# A nanobody against a MoaD/ThiS family protein

The target is a MoaD/ThiS family protein from Anaerolineae, a member of a family of small sulfur carriers with a ubiquitin-like fold. The binder is a nanobody, numbered sequentially along its chain rather than by an antibody convention.

Target sequence: MKVTVQFGAPLSRIIGERKTALTLAEGATVTDALDALRDRYPDFDAGLQGKGLRQPLDQVVYALFLNARPIPWERAAETLLRNGDRLSLFLPVAGG

Starting nanobody: EVQLVESGGGLVQAGGSLRLSCVASGITLSLFFAAWYRQPPGNERDWVATIDDEQTEYADSVKGRFTVSRDNAKNTLYLQMNSLEPEDTATYYCWDAGNNIWGQGTLVTVSS

Here is the predicted structure of the unmutated complex.
């Protein structure tokens, strides 16, 4: 199945793309998509932790959206994906 | 200068309606992902609604009462709020996720 992934800044700058597509096994979860991103982009986890921010933050927590609806990170392993799903990772803090 | 400016907030009685506007200047609004959040007094900022290039989505507490839309020619995001309840009292913020920009907020107060 195919899933589209979108990235906001600064993560998009760190990985070099604003959008990508994943081909995942049937029955894959959001965690499986995240693992595929980790395999494809060596700096993915560093980007999620705040690499590329001009100003340090006390906490760096990207928002995870599935089909425009936010989902909790703790639900990623139990959230099933379907063909044509759209996953988005954005940092919802004031930028500068 | 790049900024988002919310407007349209105010005091309204329960059951009333308001339309919030979020005007972008210095940038074009992201066509693929924008949202409204709200921060009730003394609480965290909560997600309200999202609009991307495919669909709109709403928090369960506002679904059926709130409608997000955009007018790309005016570089403006809207939130139509109907059947307002006192629990909707909050500062409302627009967020352009693609450009990672927040507005400064507009206060909505719903009296019983």
């Amino acid at each position: 199945m195919k899933v589209t992934v979108q990235f906001g800044a600064p993560l998009s700058r760190i990985i070099g793309e604003r959008k990508t597509a994943l081909t995942l096994a049937e029955g894959a979860t959001v965690t499986d998509a995240l693992d595929a991103l980790r395999d494809r982009y060596p700096d993915f986890d560093a980007g999620l932790q705040g690499k590329g921010l001009r100003q340090p933050l006390d906490q760096v927590v990207y928002a995870l959206f599935l089909n425009a609806r936010p989902i909790p990170w703790e639900r990623a392993a139990e959230t099933l994906l379907r063909n044509g799903d759209r996953l988005s990772l954005f940092l919802p803090v004031a930028g500068g | 200068e790049v900024q988002l400016v919310e407007s349209g907030g105010g005091l309204v009685q329960a059951g009333g309606s308001l339309r919030l506007s979020c005007v972008a200047s210095g940038i074009t609004l992201s066509l693929f992902f924008a949202a409204w959040y709200r921060q009730p007094p003394g609480n965290e900022r909560d997600w309200v609604a999202t609009i991307d290039d495919e669909q709109t989505e709403y928090a369960d507490s506002v679904k059926g009462r709130f409608t997000v839309s955009r007018d790309n020619a005016k570089n403006t995001l809207y939130l139509q709020m109907n059947s307002l309840e006192p629990e909707d009292t909050a500062t409302y913020y627009c967020w352009d996720a693609g450009n990672n920009i927040w507005g400064q907020g507009t206060l909505v107060t719903v009296s019983s």

The site spans several target strands and their adjoining loops. Its nonpolar residues include Phe65, Ala68, Phe90 and Pro92, its polar residues Gln6, Asn67 and Ser88, and its basic residues Arg18, Lys19, Arg69 and Arg86. All structures and binding outcomes here are computed, and none has been tested by experiment. Each variant makes swaps in the best design so far, initially the starting nanobody, and is compared with it.

(1) Computationally, the binder carrying Phe33Ser, Thr50Ser, Glu54Asn and Gly98Ala binds unfavorably compared with the start. In CDR1, Phe33 rests against the target's Phe65, Ala68 and Phe90, a nonpolar patch that serine is too small to cover. Ser50 preserves threonine's hydrogen bond to the target's Ala68 backbone, Asn54 loses contact with target Arg86, and Ala98 gains a backbone hydrogen bond to target Gln6. The whole pose shifts, making blame hard to assign.

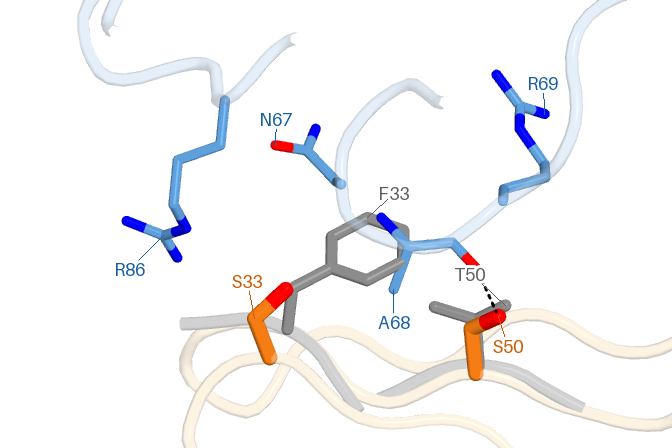
Phe33Ser and Thr50Ser near target Asn67, Ala68, Arg69 and Arg86, with the old binder overlaid on the new pose, old side chains gray, new ones orange and target residues blue. Each close-up shows one of several predicted models, with close polar atoms joined by dashes; only those that persist from model to model count as bonds in the text.

(2) Should Phe33Trp, Asp52Phe, Gln55His and Asn100Met be made, predicted recognition of the target deteriorates sharply. The starting CDR2 holds the target's Arg86 through a salt bridge from Asp52 and a hydrogen bond from Gln55. Replacing both while enlarging residue 33 may cost polar pairing and add crowding, but the variant has no reliable modelled placement from which to judge.

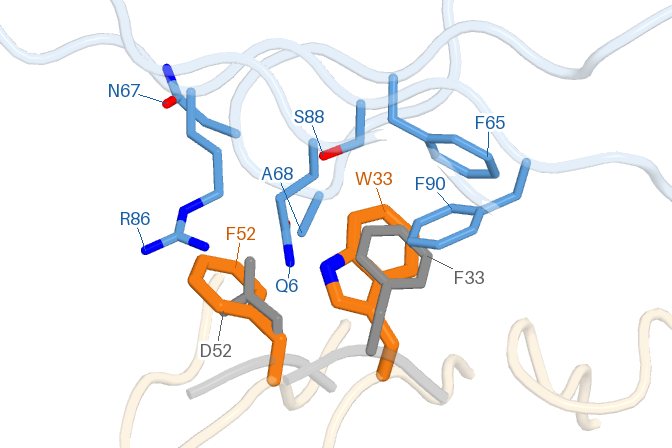
Phe33Trp and Asp52Phe with target Phe65, Ala68, Arg86 and Phe90.

(3) The binder is altered by Phe33Tyr and Gly98Asp. Its predicted grip is thereby greatly loosened. Tyr33 still lies against the target's Phe65 and Phe90 and adds a hydrogen bond to Ser88. In CDR3, Asp98 forms a salt bridge with target Arg18, where glycine only grazed target Phe90. These attractive-looking contacts do not explain the loss, though stripping water from the new polar groups may cost more than they return.

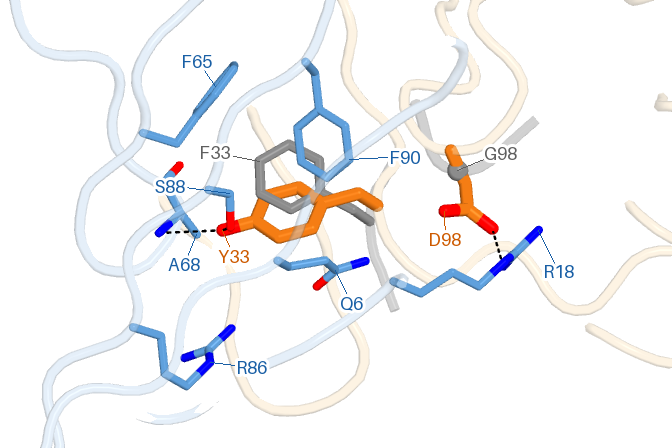
Phe33Tyr and Gly98Asp with target Arg18, Phe65, Ser88 and Phe90.

(4) Following Asp52Trp and Asp53Gln, the binder is expected to bind much less tightly. The swaps remove the acid paired with the target's Arg86 and another lying near its Lys19. The resulting pose is too uncertain to interpret, but CDR2 plausibly needs negative charge against this basic surface.

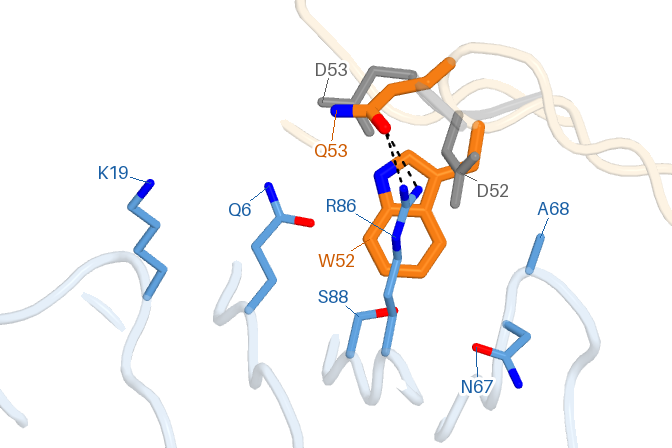
Asp52Trp and Asp53Gln with target Lys19, Asn67 and Arg86.

(5) Adding Phe32Tyr, Ala34Leu, Gln55Glu and Glu57Ala should leave predicted binding about the same. Glu55 makes a salt bridge with the target's Arg86 in place of a hydrogen bond, while Ala57 gives up the bridge to target Arg69. Tyr32 loses phenylalanine's packing against target Gln6 and Phe90, and residue 34 stays out of contact. Gains and losses may cancel, and the starting design is retained.

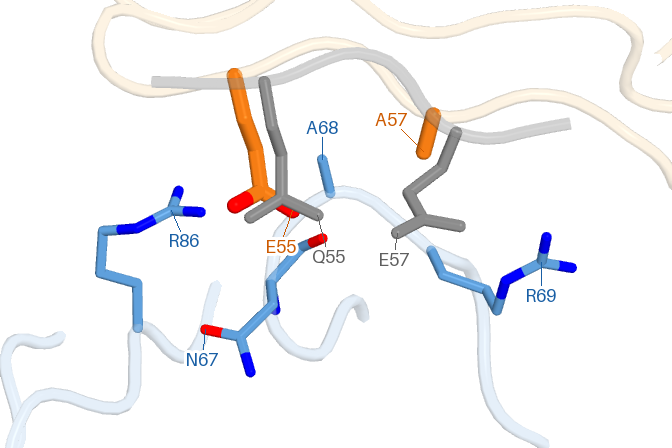
Gln55Glu and Glu57Ala with target Asn67, Ala68, Arg69 and Arg86.

(6) As for Phe32Ala and Phe33Gly, the binder ends up with worse predicted binding. Ala32 still reaches the target's Phe90 but not its Gln6, and Gly33 has no lasting contact. Removing both rings probably leaves the nonpolar patch underfilled, despite a new backbone hydrogen bond between binder Gly98 and target Ala9.

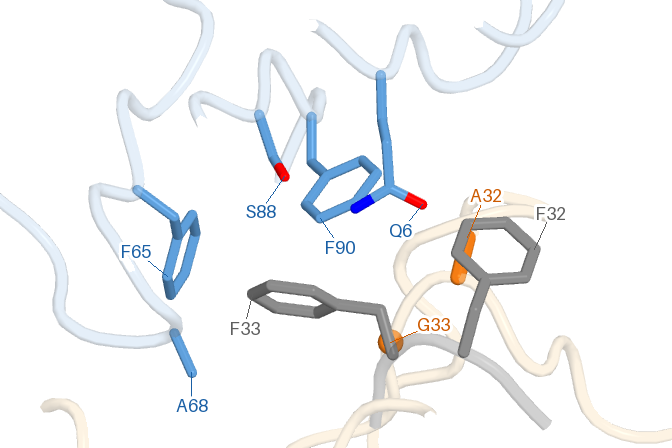
Phe32Ala and Phe33Gly with target Gln6, Phe65, Ala68 and Phe90.

(7) Computationally, the binder carrying Phe33Tyr alone binds unfavorably compared with the best design so far. The ring keeps the target's Ala68 and Phe90, exchanges Phe65 for Gln6, and again hydrogen-bonds to Ser88. With this swap isolated, the likely lesson is that a hydroxyl suits the spot poorly even when it finds a partner. The larger loss in variant 3 suggests that Asp98 adds its own penalty.

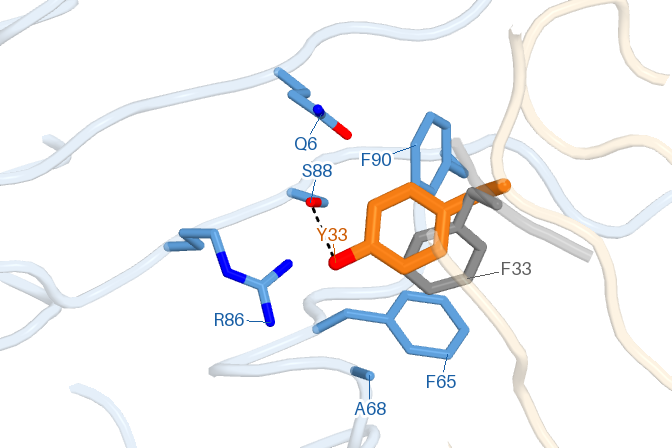
Phe33Tyr with target Gln6, Phe65, Ala68, Ser88 and Phe90.

(8) Should Phe32Met and Phe33Pro be made, recognition is predicted to deteriorate greatly. Both new residues touch the target's Phe90, but Pro33 no longer reaches Phe65 or Ala68, and binder Glu54 and Gln55 release target Arg86. Proline also restricts the backbone and removes an amide hydrogen, so it may distort the end of CDR1.

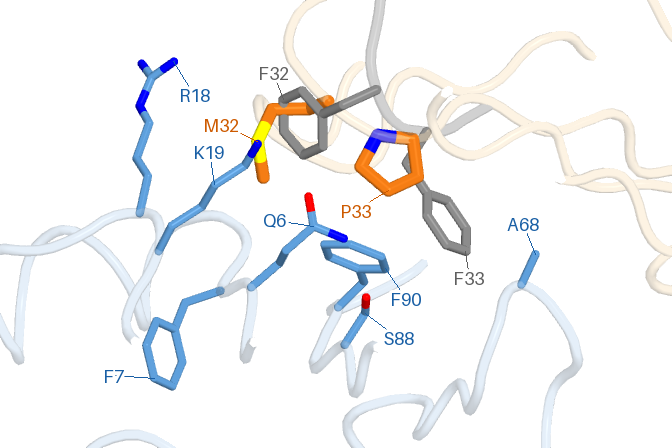
Phe32Met and Phe33Pro with target Gln6, Ala68, Ser88 and Phe90.

(9) The binder is altered by Asp52Gly and Gly98Ser, and its modelled grip is thereby loosened. Gly52 cannot keep the salt bridge to the target's Arg86, and the hydrogen bond from binder Gln55 goes too. Binder Glu54 takes over the pairing, apparently without making up the loss. Ser98 only brushes target Ala9 and Phe90.

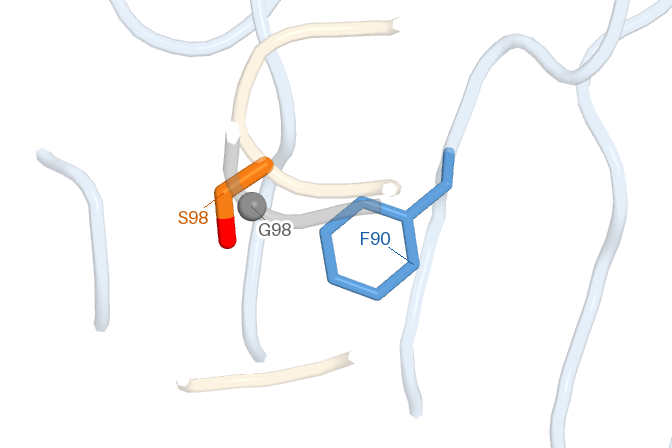
Gly98Ser beside target Phe90.

(10) Following Glu54Arg and Gly98Phe, the binder is predicted to bind more tightly, and this becomes the best design so far. Where glycine offered almost nothing, Phe98 lies against the target's Gln6, Phe7, Arg18 and Phe90, with a backbone hydrogen bond to Ala9. Arg54 hydrogen-bonds to target Asn67 and the Gly84 backbone. It sits close to the like-charged target Arg86, but binder Asp53 now pairs with that residue and may ease the repulsion. Filling the space at position 98 is an appealing explanation, although neither swap is tried alone.

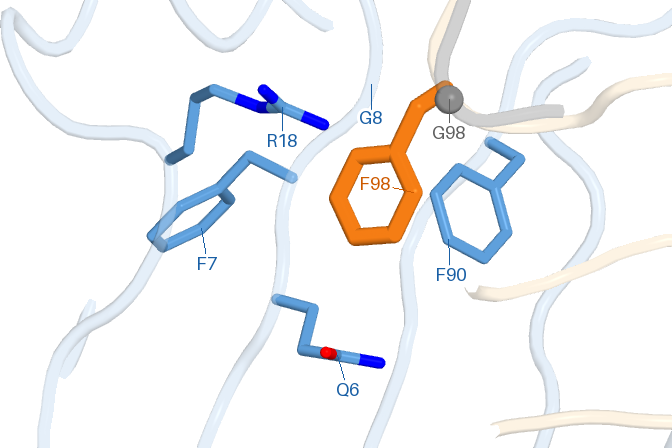
Gly98Phe with target Gln6, Phe7, Gly8, Arg18 and Phe90.

(11) Adding Leu31Asp should make predicted binding tighter. Leucine at this CDR1 position has no lasting contact, whereas aspartate lies against the target's Arg18 and forms a salt bridge with it. The swap is made alone and so earns the credit, probably by placing an acid at the basic rim of the site. It is carried forward, although binder Arg54 loses its hydrogen bond to target Asn67 in this model.

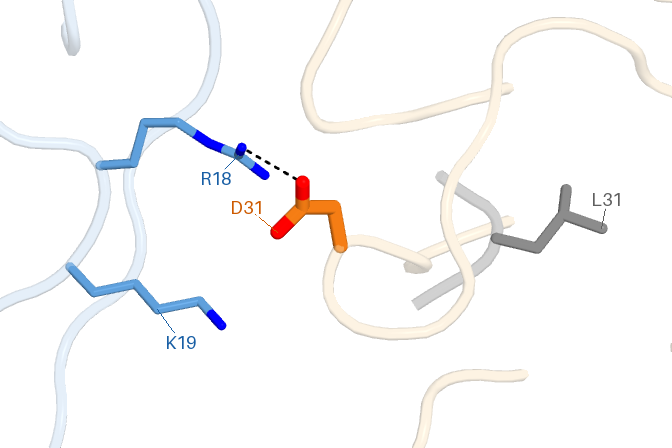
Leu31Asp with target Arg18 and Lys19, the old binder overlaid on the new pose.

(12) As for Thr28Asp, Ser30Asp, Gln55Glu and Ala97Gly, the binder ends up with better predicted binding, and all four are kept. Neither new aspartate holds a target residue. Glu55 stays against target Ala68 but loses Asn67, and Gly97 gives up packing on target Phe90, while the binder's framework Tyr37 gains target Pro92. The contacts alone do not explain the gain; added negative charge may attract the basic site from a distance.

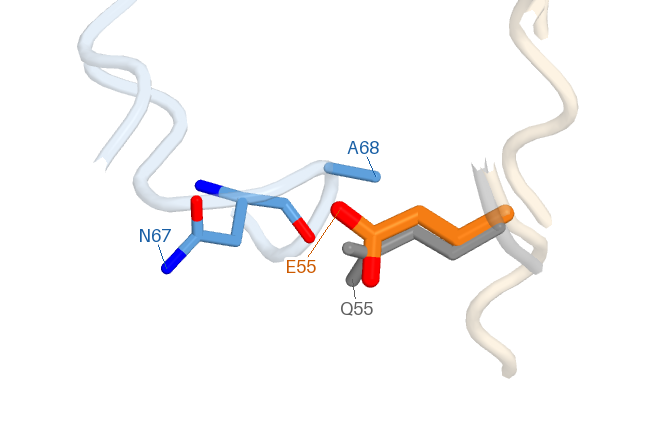
Gln55Glu with target Asn67 and Ala68.

(13) Computationally, the binder carrying Leu29Pro and Phe32Tyr binds unfavorably compared with the best design so far. Residue 32 has by now left the interface, and neither position contacts the target steadily before or after the swaps. A change in the shape of CDR1, which presents Asp31 and Phe33, is a possible cause that the contacts cannot confirm.

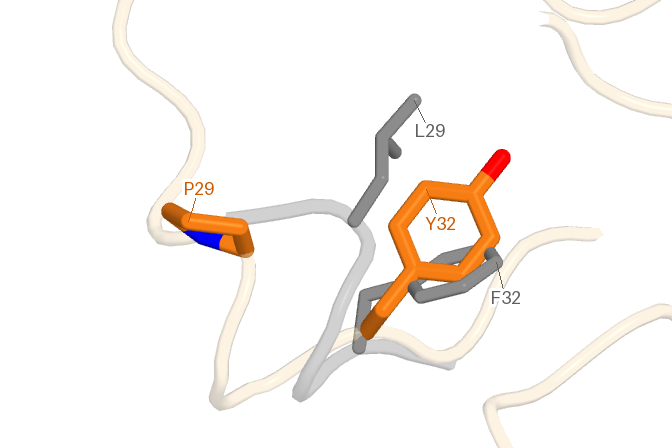
Leu29Pro and Phe32Tyr, with no target residue near enough to be drawn.

(14) Should Asp31Ser, Phe33Arg, Arg54Asp and Asn100Ala be made, predicted recognition deteriorates sharply. Ser31 forfeits salt bridges that now reach both Arg18 and Lys19 of the target. Arg33 hydrogen-bonds to target Ser88 but brings a charge against Phe65 and Phe90. Asp54 falls out of contact, and Ala100 loses a hydrogen bond to the target's Leu91 backbone. Any of these could contribute.

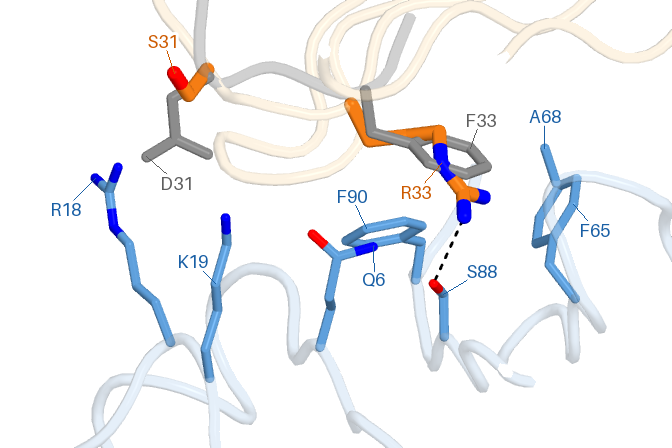
Asp31Ser and Phe33Arg with target Arg18, Lys19, Phe65, Ser88 and Phe90.

(15) The binder is altered by Phe33Ser and Phe98Tyr. Its computed grip is thereby much loosened. Tyr98 keeps most of phenylalanine's contacts and adds a hydrogen bond to the target's Gln6. Ser33 retains only target Phe90, leaving Phe65 and Ala68. The missing ring is the likelier cause, given the earlier swaps at 33, but tyrosine may share the blame.

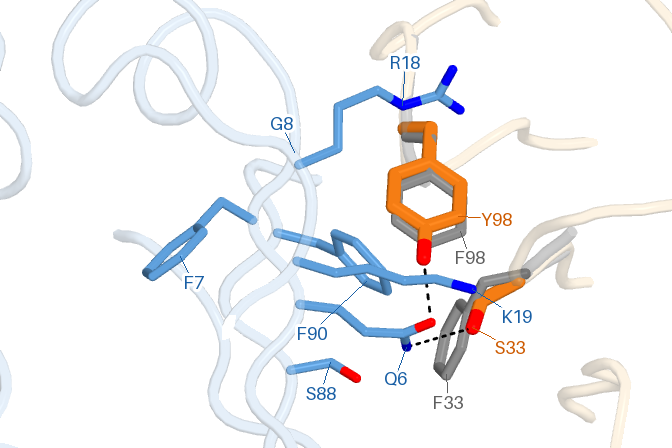
Phe33Ser and Phe98Tyr with target Gln6, Arg18, Lys19 and Phe90.

(16) Following Asp31Lys, Phe33Leu, Thr50Ala and Asn99Lys, the binder is expected to bind far less tightly. Leu33 touches the same target residues as phenylalanine, but Lys31 loses the bridges to target Arg18 and Lys19, and Ala50 cannot hydrogen-bond to the target's Ala68 backbone. Neither lysine finds a partner, and their positive charge probably works against this basic surface.

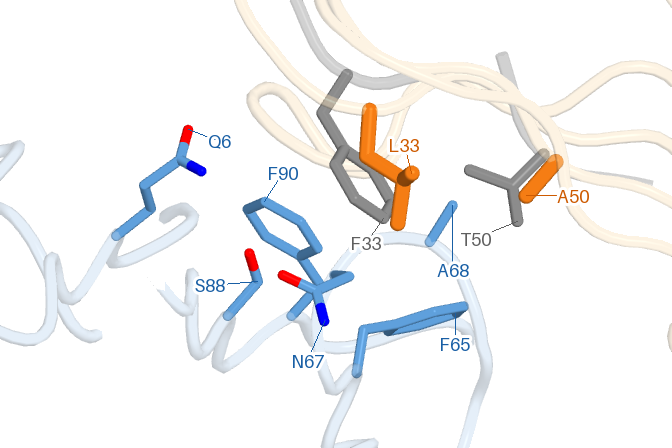
Phe33Leu and Thr50Ala with target Phe65, Asn67, Ala68 and Phe90.

The best design overall is variant 12, which carries Thr28Asp, Ser30Asp, Leu31Asp, Glu54Arg, Gln55Glu, Ala97Gly and Gly98Phe. Its interface is modelled with confidence, and its predicted binding is far better than that of the start.

Final nanobody: EVQLVESGGGLVQAGGSLRLSCVASGIDLDDFFAAWYRQPPGNERDWVATIDDRETEYADSVKGRFTVSRDNAKNTLYLQMNSLEPEDTATYYCWDGFNNIWGQGTLVTVSS

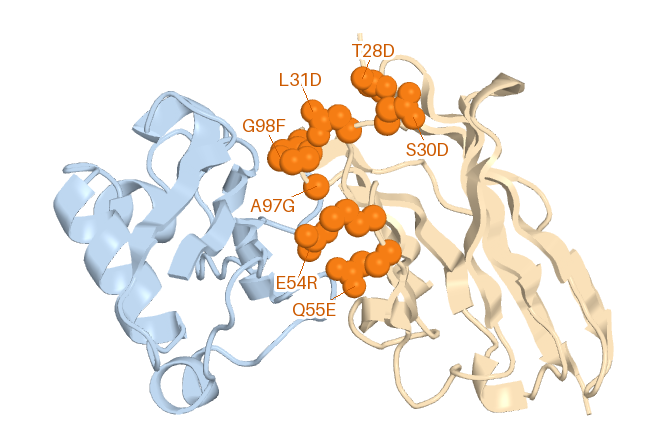
The final complex, with the target pale blue, the binder pale orange and the side chains that differ from the start as orange spheres.

The predictions favor an aromatic center with an acidic rim. Binder Phe33, Trp95 and Phe98 surround the target's Phe90, and framework Tyr37, Trp47 and Trp102 cover its Pro92 and Pro70. Position 33 is best left as phenylalanine: every variant that replaces it fares worse, though only tyrosine is tested alone. Phenylalanine also suits position 98, where it arrives together with Arg54.

At the rim, the models favor binder Asp31 facing target Arg18 and Lys19, Asp52 and Asp53 facing Arg86, and Glu57 facing Arg69, although one variant loses Glu57 without net harm. Binder Thr50 and Asn100 supply small polar side chains that hydrogen-bond to the target backbone. The predictions discourage shrinking residue 33 or making it polar, removing the acid at 52, and putting lysine or proline into CDR1, though most of this evidence comes from combined swaps. They favor new polar contacts at the edge of the site over those bought at the expense of its nonpolar center.